Designing a nanobody against a PemK/MazF family toxin

A site built largely from loops asks a binder to satisfy exposed backbone groups while also covering nonpolar side chains. On this type II toxin-antitoxin system PemK/MazF family toxin from Bacteroidota, one loop presented prolines and leucines, another carried lysines, and small hydrophobic residues lay on strands. All structures and binding outcomes here came from computational prediction, and none was measured.

Target sequence: MALYQQGDIVAVLFPFTDISQSKKRPAIVISNDLVNQTGDYLLIQITSQVKTDHLSIAIDQSDFIGSPLPLRSFVRIHKIFLLNESLISNRVTSLKPVFLTSLTTQLQKLIS

Starting nanobody: EVQLVESGGGLVQAGGSLRLSCVASGIGSSINDMAWYRQPPGNERDWVATILPGSTKYADSVKGRFTVSRDNAKNTLYLQMNSLEPEDTATYYCWDINFMIWGQGTLVTVSS

Predicted structure:
């Protein structure tokens, strides 16, 4: 069984910042079980920084299943990356399937 | 490495008050960007409050009754809880935003 599933928000240590190696950043698992069973995950970056480049989707408090993130958060829809489970420290919370469908639709526009 | 230890929980009657503490240890300014969460028995963790430099935000359910403060010299985050209600019964956790870690939690039971 995969450690994480599509829609999970996970804490990742690498590779996002020039800040201390001990700091972590949130990311969304966007890959399904086909990928996740390998122990590798396709992830997308979350930030609390407001950007004006039209590549951010806001996450509302109603979009979470369980604990919301403590800061107003945005998905950076172009910041997709792959990590092995060994670089993911833990699951933090999860997002509703409706939000993931909307996110997937926006991702498709970036490569079509 | 940042570690978080909550304390100050216990049994209190409705209408009463408690002050919770969260002692942070480790490197950096870990108590500048912090949050409180709570997990009622049999439920998901709910966000309670976030404290940032110059900004404090509260969930609607606790606004006006709970106050977050910090003592940077002691690396300690506080949650002052007043006018407690039975629905405030939960295990309370502090959360470090930068290191994305939970404390062990401290149980608050509010009896009617």
């Amino acid at each position: 069984m995969a450690l994480y599933q599509q829609g999970d928000i996970v804490a990742v240590l690498f590779p996002f910042t020039d800040i201390s190696q001990s700091k972590k950043r949130p990311a969304i698992v966007i890959s399904n079980d086909l990928v996740n069973q390998t122990g590798d995950y396709l992830l997308i970056q979350i930030t609390s920084q407001v950007k004006t480049d039209h590549l951010s989707i806001a996450i509302d408090q109603s979009d979470f299943i369980g604990s919301p993130l403590p800061l107003r958060s945005f998905v950076r829809i172009h910041k997709i990356f792959l990590l092995n489970e060994s670089l993911i420290s833990n699951r933090v919370t999860s997002l509703k399937p409706v939000f993931l469908t909307s996110l997937t639709t926006q991702l498709q526009k970036l490569i079509s | 490495e940042v570690q978080l230890v909550e304390s100050g929980g216990g049994l209190v009657q409705a209408g009463g008050s408690l002050r919770l503490s969260c002692v942070a240890s480790g490197i950096g300014s870990s108590i500048n960007d912090m949050a409180w969460y709570r997990q009622p028995p049999g439920n998901e963790r709910d966000w309670v409050a976030t404290i940032l430099p110059g900004s404090t935000k509260y969930a609607d359910s606790v606004k006006g009754r709970f106050t977050v403060s910090r003592d940077n010299a002691k690396n300690t985050l506080y949650l002052q809880m007043n006018s407690l209600e039975p629905e405030d019964t939960a295990t309370y956790y502090c959360w470090d935003i930068n290191f994305m870690i939970w404390g062990q939690g401290t149980l608050v039971t509010v009896s009617s």

Numbering runs sequentially along each chain, without an antibody scheme. In the starting model, the binder's framework residues Tyr37, Glu44, Arg45 and Trp47 met the target loop at Gly66 to Pro70. CDR2 touched target Pro70 and Leu71, while CDR3 reached from there to target Ser22 through Pro26, Ala11 and Val92. Each candidate was made from the current lead, initially this design, and compared with it.

Met100→Ile/Ile101→Val, in CDR3, gave a large predicted loss. Met100 had nestled among target Ala11, Lys24, Arg25, Pro26 and Val92, whereas Ile101 only grazed Lys24. The candidate could not be placed reliably. Branched isoleucine may fit poorly where flexible methionine reached, though the mutations were not separated.

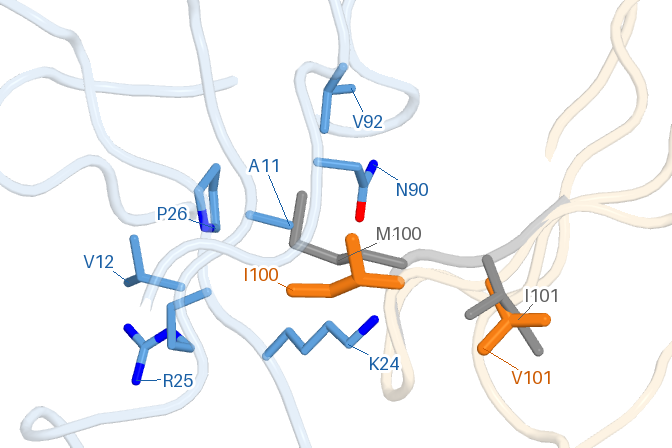
Met100→Ile/Ile101→Val laid onto the earlier pose near target Ala11, Lys24, Pro26 and Val92, with old side chains gray, new ones orange and target residues blue. These views use one predicted model apiece and draw its polar contacts as dashes; only those that persist from model to model count as bonds in the text.

Leu52→Ala, in CDR2, left predicted binding essentially unchanged. Leucine had rested against target Leu71, and alanine made no lasting contact, so that hydrophobic touch apparently contributed little. The starting design remained the lead.

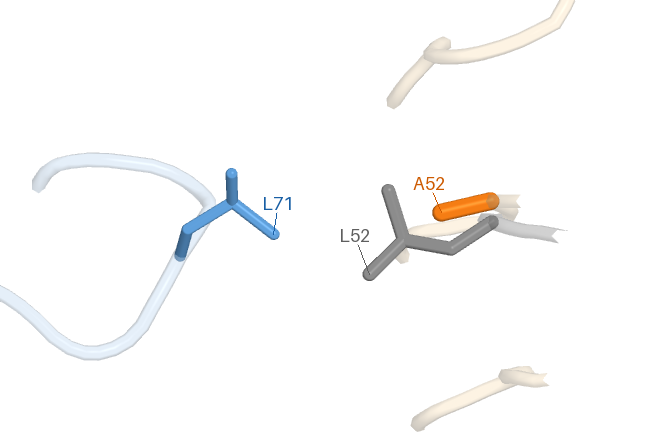
Leu52→Ala beside target Leu71.

Ala35→Ile/Thr50→Ser was predicted to destabilize the complex severely. Ala35 in CDR1 had just reached target Pro70, and Thr50 in CDR2 had hydrogen bonded to that proline's backbone. No dependable pose emerged. Serine keeps a hydroxyl, so crowding by isoleucine or loss of threonine's methyl group could have been responsible.

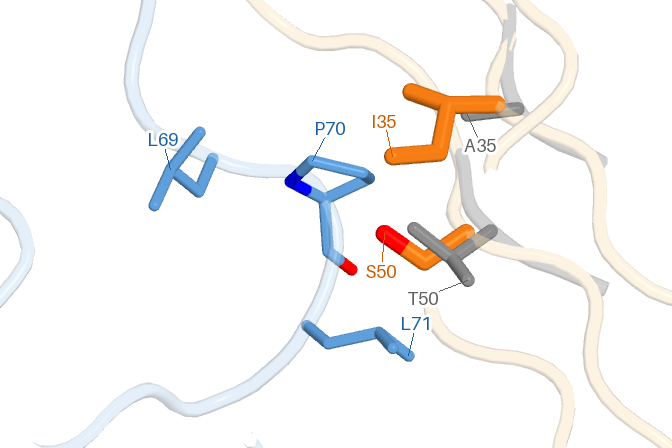
Ala35→Ile/Thr50→Ser laid onto the earlier pose near target Leu69, Pro70 and Leu71.

With Leu52→Tyr, predicted binding was weaker. The leucine that had touched target Leu71 became a bulky aromatic residue, and the binder's placement grew uncertain. Since alanine was tolerated, excess size seems a likelier cause than the missing leucine.

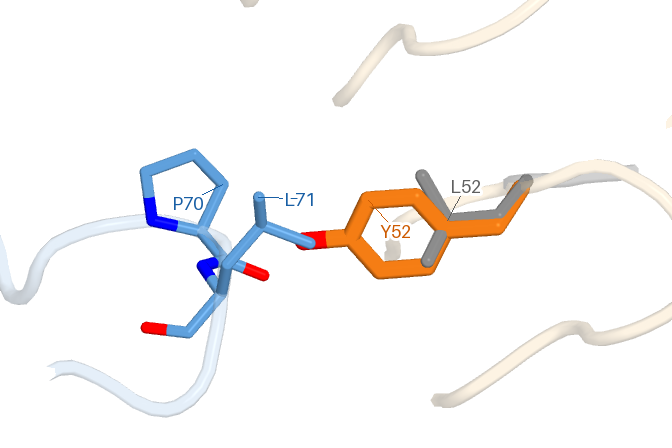
Leu52→Tyr laid onto the earlier pose by target Pro70 and Leu71.

Asn98→Trp/Met100→Asp/Ile101→Asp brought a steep predicted loss. Asn98 had lain against target Lys23 and shared a backbone hydrogen bond with Lys24. The model found no convincing arrangement for this candidate. Putting a carboxylate into Met100's largely nonpolar surroundings was plausibly costly, but the added tryptophan and second aspartate may also have mattered.

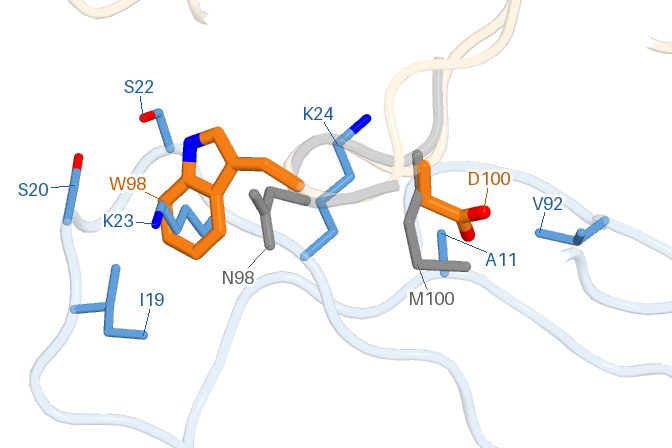
Asn98→Trp and Met100→Asp laid onto the earlier pose near target Ala11, Lys23, Lys24 and Val92.

Ile97→Tyr, in CDR3, made predicted binding much weaker. Isoleucine had covered target Pro70 and Leu71, and with tyrosine the complex had no well-defined pose. A long ring with a polar tip probably could not fit where the compact aliphatic side chain had.

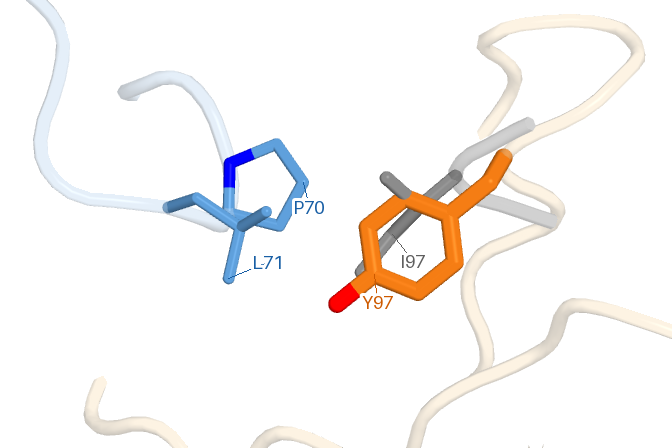
Ile97→Tyr next to target Pro70 and Leu71.

Ser30→Asn/Ile31→Val/Phe99→Tyr produced a predicted gain and became the current lead. Neither CDR1 position touched the target steadily, before or after. In CDR3, Phe99 had leaned on target Ser22 and Lys23; Tyr99 kept the Ser22 contact and hydrogen bonded to Lys24 through its own backbone. A better-seated loop could explain the gain, although the CDR1 mutations may have helped indirectly.

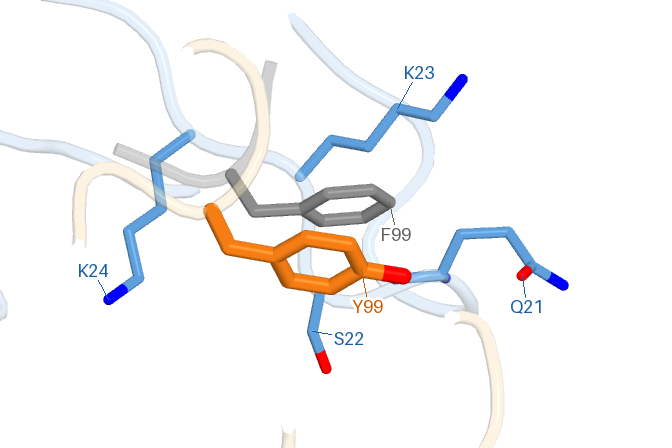
Phe99→Tyr alongside target Gln21, Ser22, Lys23 and Lys24.

Ala35→Gln/Ile97→Ala/Met100→Ser led to a large predicted loss. It shortened the side chains that had covered target Pro70 and Leu71 and the patch around Ala11 and Val92, while adding a longer polar one near Pro70. No trustworthy pose remained. Lost hydrophobic burial is a reasonable explanation, with each mutation's share unknown.

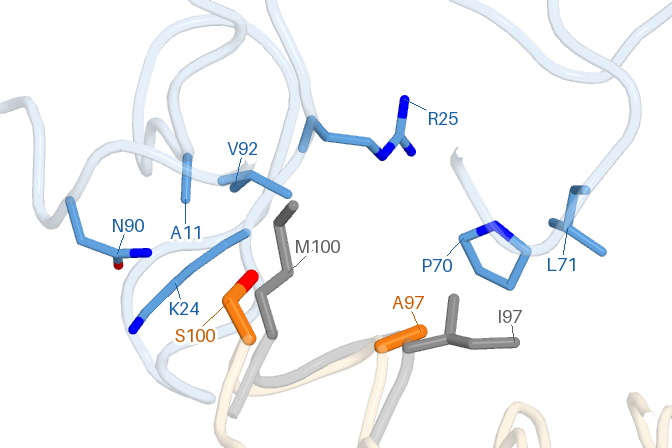
Ile97→Ala and Met100→Ser laid onto the earlier pose near target Ala11, Pro70, Leu71 and Val92.

Ile97→Val/Tyr99→Trp was predicted to destabilize the complex. Valine, one carbon shorter, only brushed target Pro70 and Leu71. Trp99 retained the Ser22 contact and the backbone bond to Lys24, and also reached target Gln21. The looser fit at position 97 may have outweighed anything the larger ring offered.

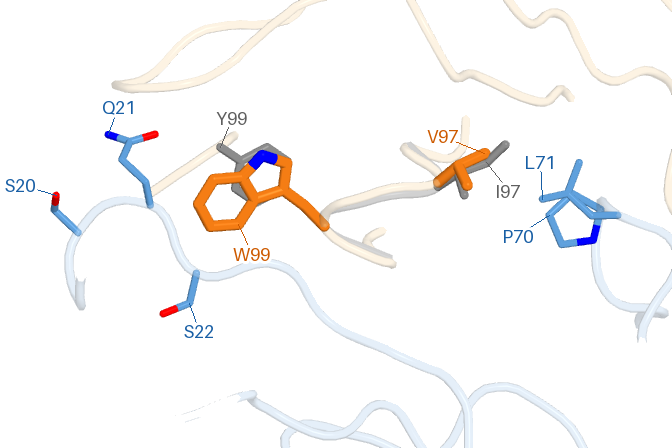
Ile97→Val/Tyr99→Trp with target Gln21, Ser22, Pro70 and Leu71.

Thr50→His weakened predicted binding sharply. Threonine had hydrogen bonded to the backbone of target Pro70, and the candidate could not be positioned with any certainty. Histidine can donate a hydrogen bond too, but its ring probably has the wrong reach and bulk for this spot.

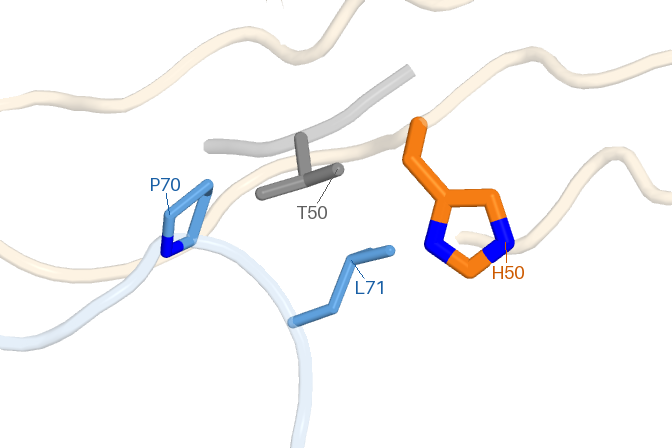
Thr50→His near target Pro70 and Leu71.

For Thr50→Val/Leu52→Ile, the result was a large predicted loss, with the pose unresolved. Valine resembles threonine in shape but cannot bond to the backbone of target Pro70. That points toward a role for the hydroxyl, though the changed branching at position 52, beside target Leu71, could have contributed.

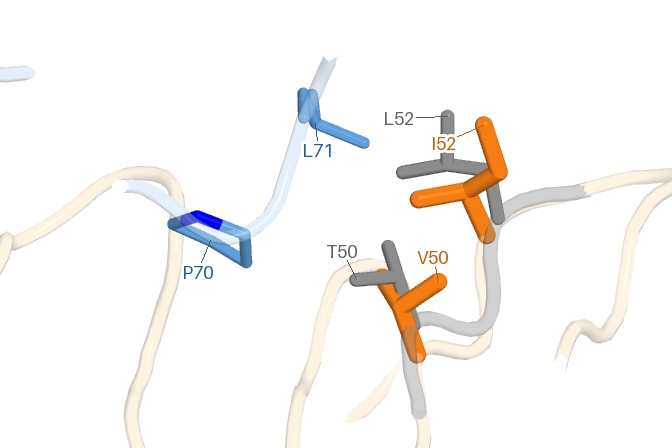
Thr50→Val/Leu52→Ile by target Pro70 and Leu71.

Ala35→Phe/Trp95→Phe/Asn98→Trp was predicted to destabilize the complex greatly. Trp95 in CDR3 had spanned target Pro70 and Val92. This candidate shrank that ring while adding bulk near target Pro70 and Lys23, and it had no reliable placement. Any of the mutations might have disrupted the fit.

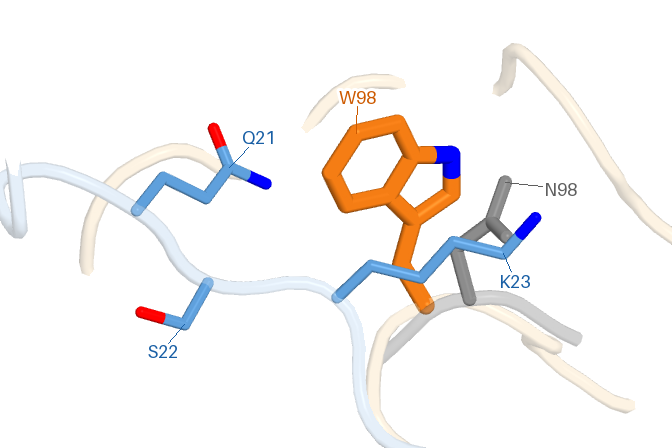
Asn98→Trp near target Gln21, Ser22 and Lys23.

Predicted binding was far weaker with Thr50→Tyr/Leu52→Val/Ile97→Leu. All of these positions had met target Pro70 or Leu71, and the new arrangement was too uncertain to interpret. Tyrosine at 50 would fit the crowding suspected for histidine, so the result says little about leucine at 97.

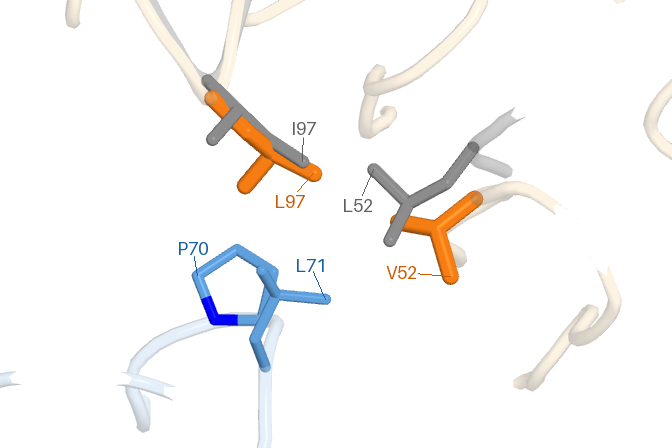
Leu52→Val and Ile97→Leu beside target Pro70 and Leu71.

Ala35→Val caused a large predicted loss. Alanine had made only glancing contact with target Pro70, yet adding two methyl groups left the model without a settled pose. The position apparently had little spare room, either against the target or within the nanobody. That could also account for the earlier results with isoleucine, glutamine and phenylalanine there.

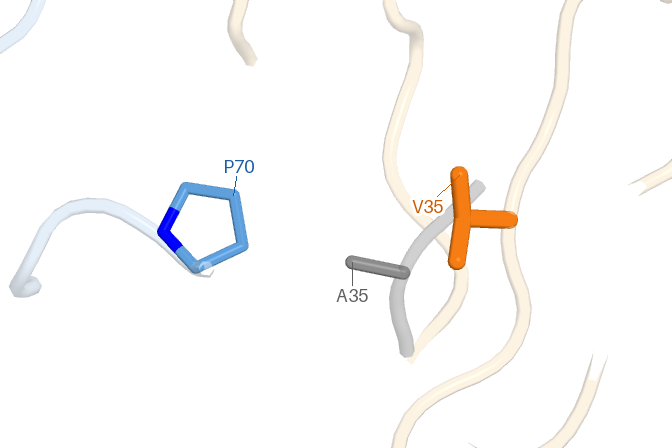
Ala35→Val close to target Pro70.

Tyr99→Leu made no appreciable difference to predicted binding, and the lead kept tyrosine. Leucine gave up the contact with target Ser22 but preserved the backbone hydrogen bond to Lys24. This suggests that neither an aromatic ring nor a hydroxyl was essential here.

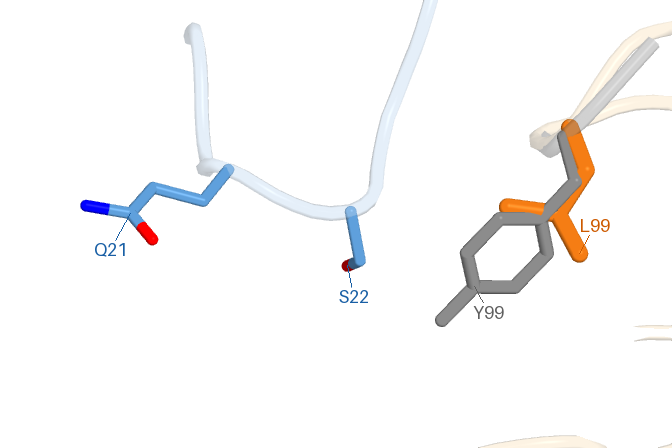
Tyr99→Leu near target Gln21 and Ser22.

Ser29→Ala/Asp33→Arg, both in CDR1, was predicted to stabilize the complex and became the current lead. Position 29 stayed clear of the target. Asp33 had made no steady contact, and Arg33 only skimmed target Leu71. These contacts do not explain the gain, and an effect on loop shape or overall charge remains conjecture.

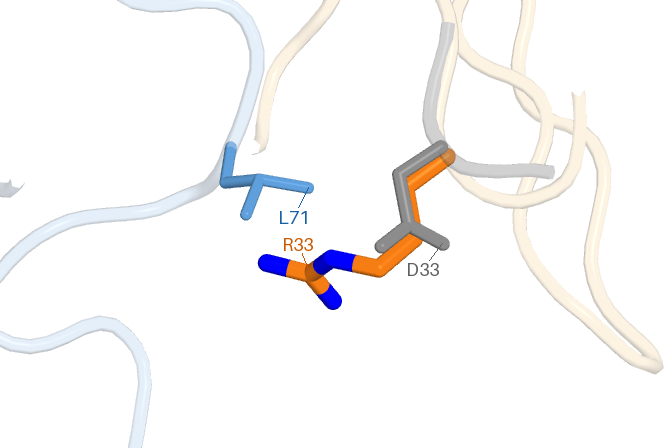
Asp33→Arg near target Leu71.

Arg33→Asp/Tyr99→Phe, which restored two starting residues, gave a predicted loss. The faint touch on target Leu71 disappeared, and Phe99 lay against target Ser22 without the backbone bond to Lys24 that tyrosine had made. This supports keeping Arg33 and Tyr99 together, without showing which mattered more.

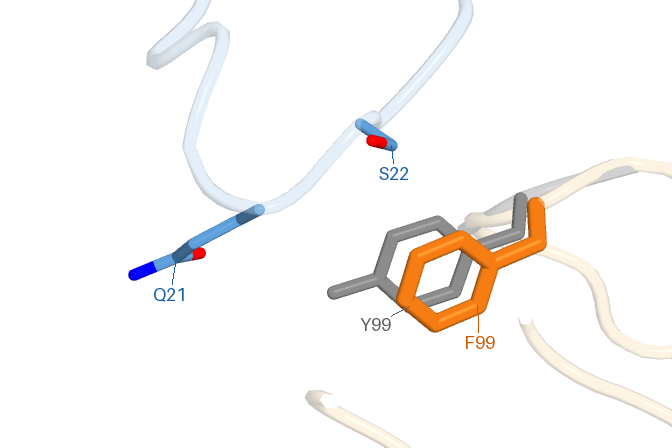
Tyr99→Phe beside target Gln21 and Ser22.

With Asn98→Asp, predicted binding was stronger, and this candidate became the current lead. Aspartate kept asparagine's contact with target Lys23 and its backbone bond with Lys24, while neighboring Tyr99 gained contact with Lys23. A negative charge of nearly the same shape plausibly suited this lysine- and arginine-rich stretch, although no salt bridge was identified.

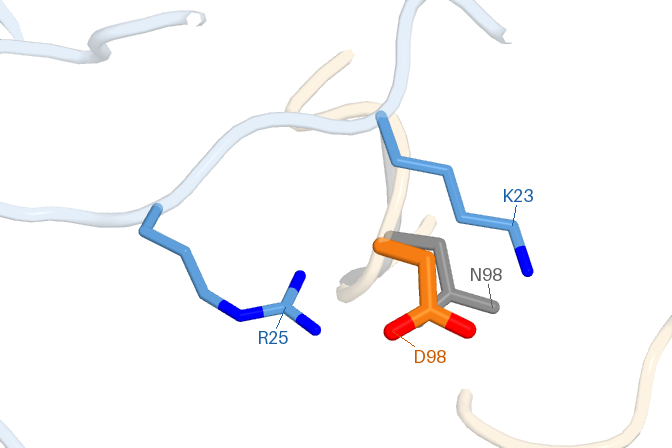
Asn98→Asp with target Lys23 and Arg25.

Asp98→Tyr resulted in a heavy predicted loss. Aspartate had held against target Lys23 and Lys24, and the tyrosine candidate had no credible pose. Neutral asparagine had been tolerated, so bulk probably mattered beyond the lost charge, consistent with the candidates carrying tryptophan here.

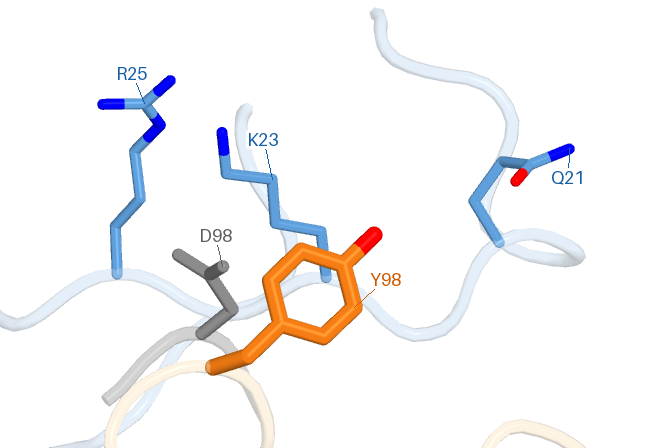
Asp98→Tyr near target Gln21, Lys23 and Arg25.

The best design overall was the Asn98→Asp candidate, carrying Ser29→Ala/Ser30→Asn/Ile31→Val/Asp33→Arg/Asn98→Asp/Phe99→Tyr. Its predicted binding was much stronger than the starting design's, though the modelled interface was only moderately certain.

Final nanobody: EVQLVESGGGLVQAGGSLRLSCVASGIGANVNRMAWYRQPPGNERDWVATILPGSTKYADSVKGRFTVSRDNAKNTLYLQMNSLEPEDTATYYCWDIDYMIWGQGTLVTVSS

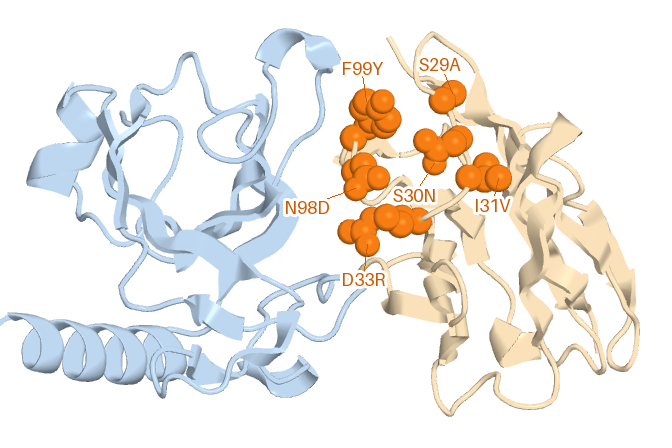
The final complex, with the target pale blue, the binder pale orange and side chains that differ from the start shown as orange spheres.

The predictions favor a close fit around target Pro70 and Leu71, with a small alanine at binder position 35, threonine at 50 to bond with the target backbone, and isoleucine at 97. Tyr37, Trp47 and Trp95 also covered Pro70, while Tyr37 and Arg45 hydrogen bonded to the same loop, but none of these was tested individually. Met100 appears worth keeping against target Ala11, Pro26 and Val92, though it was only ever replaced alongside other mutations.

Along target Lys23 and Lys24, the predictions favor a compact, acidic residue at binder position 98 and backbone hydrogen bonding from both 98 and 99, where tyrosine and leucine performed similarly. Arg33 belonged to the favored combination for unclear reasons, and position 52 tolerated a smaller side chain. The main thing they advise against is added bulk at 35, 50, 52, 97 and 98. Less conclusively, they also disfavor removing the hydroxyl at 50 or shortening the nonpolar side chains at 97 and 100.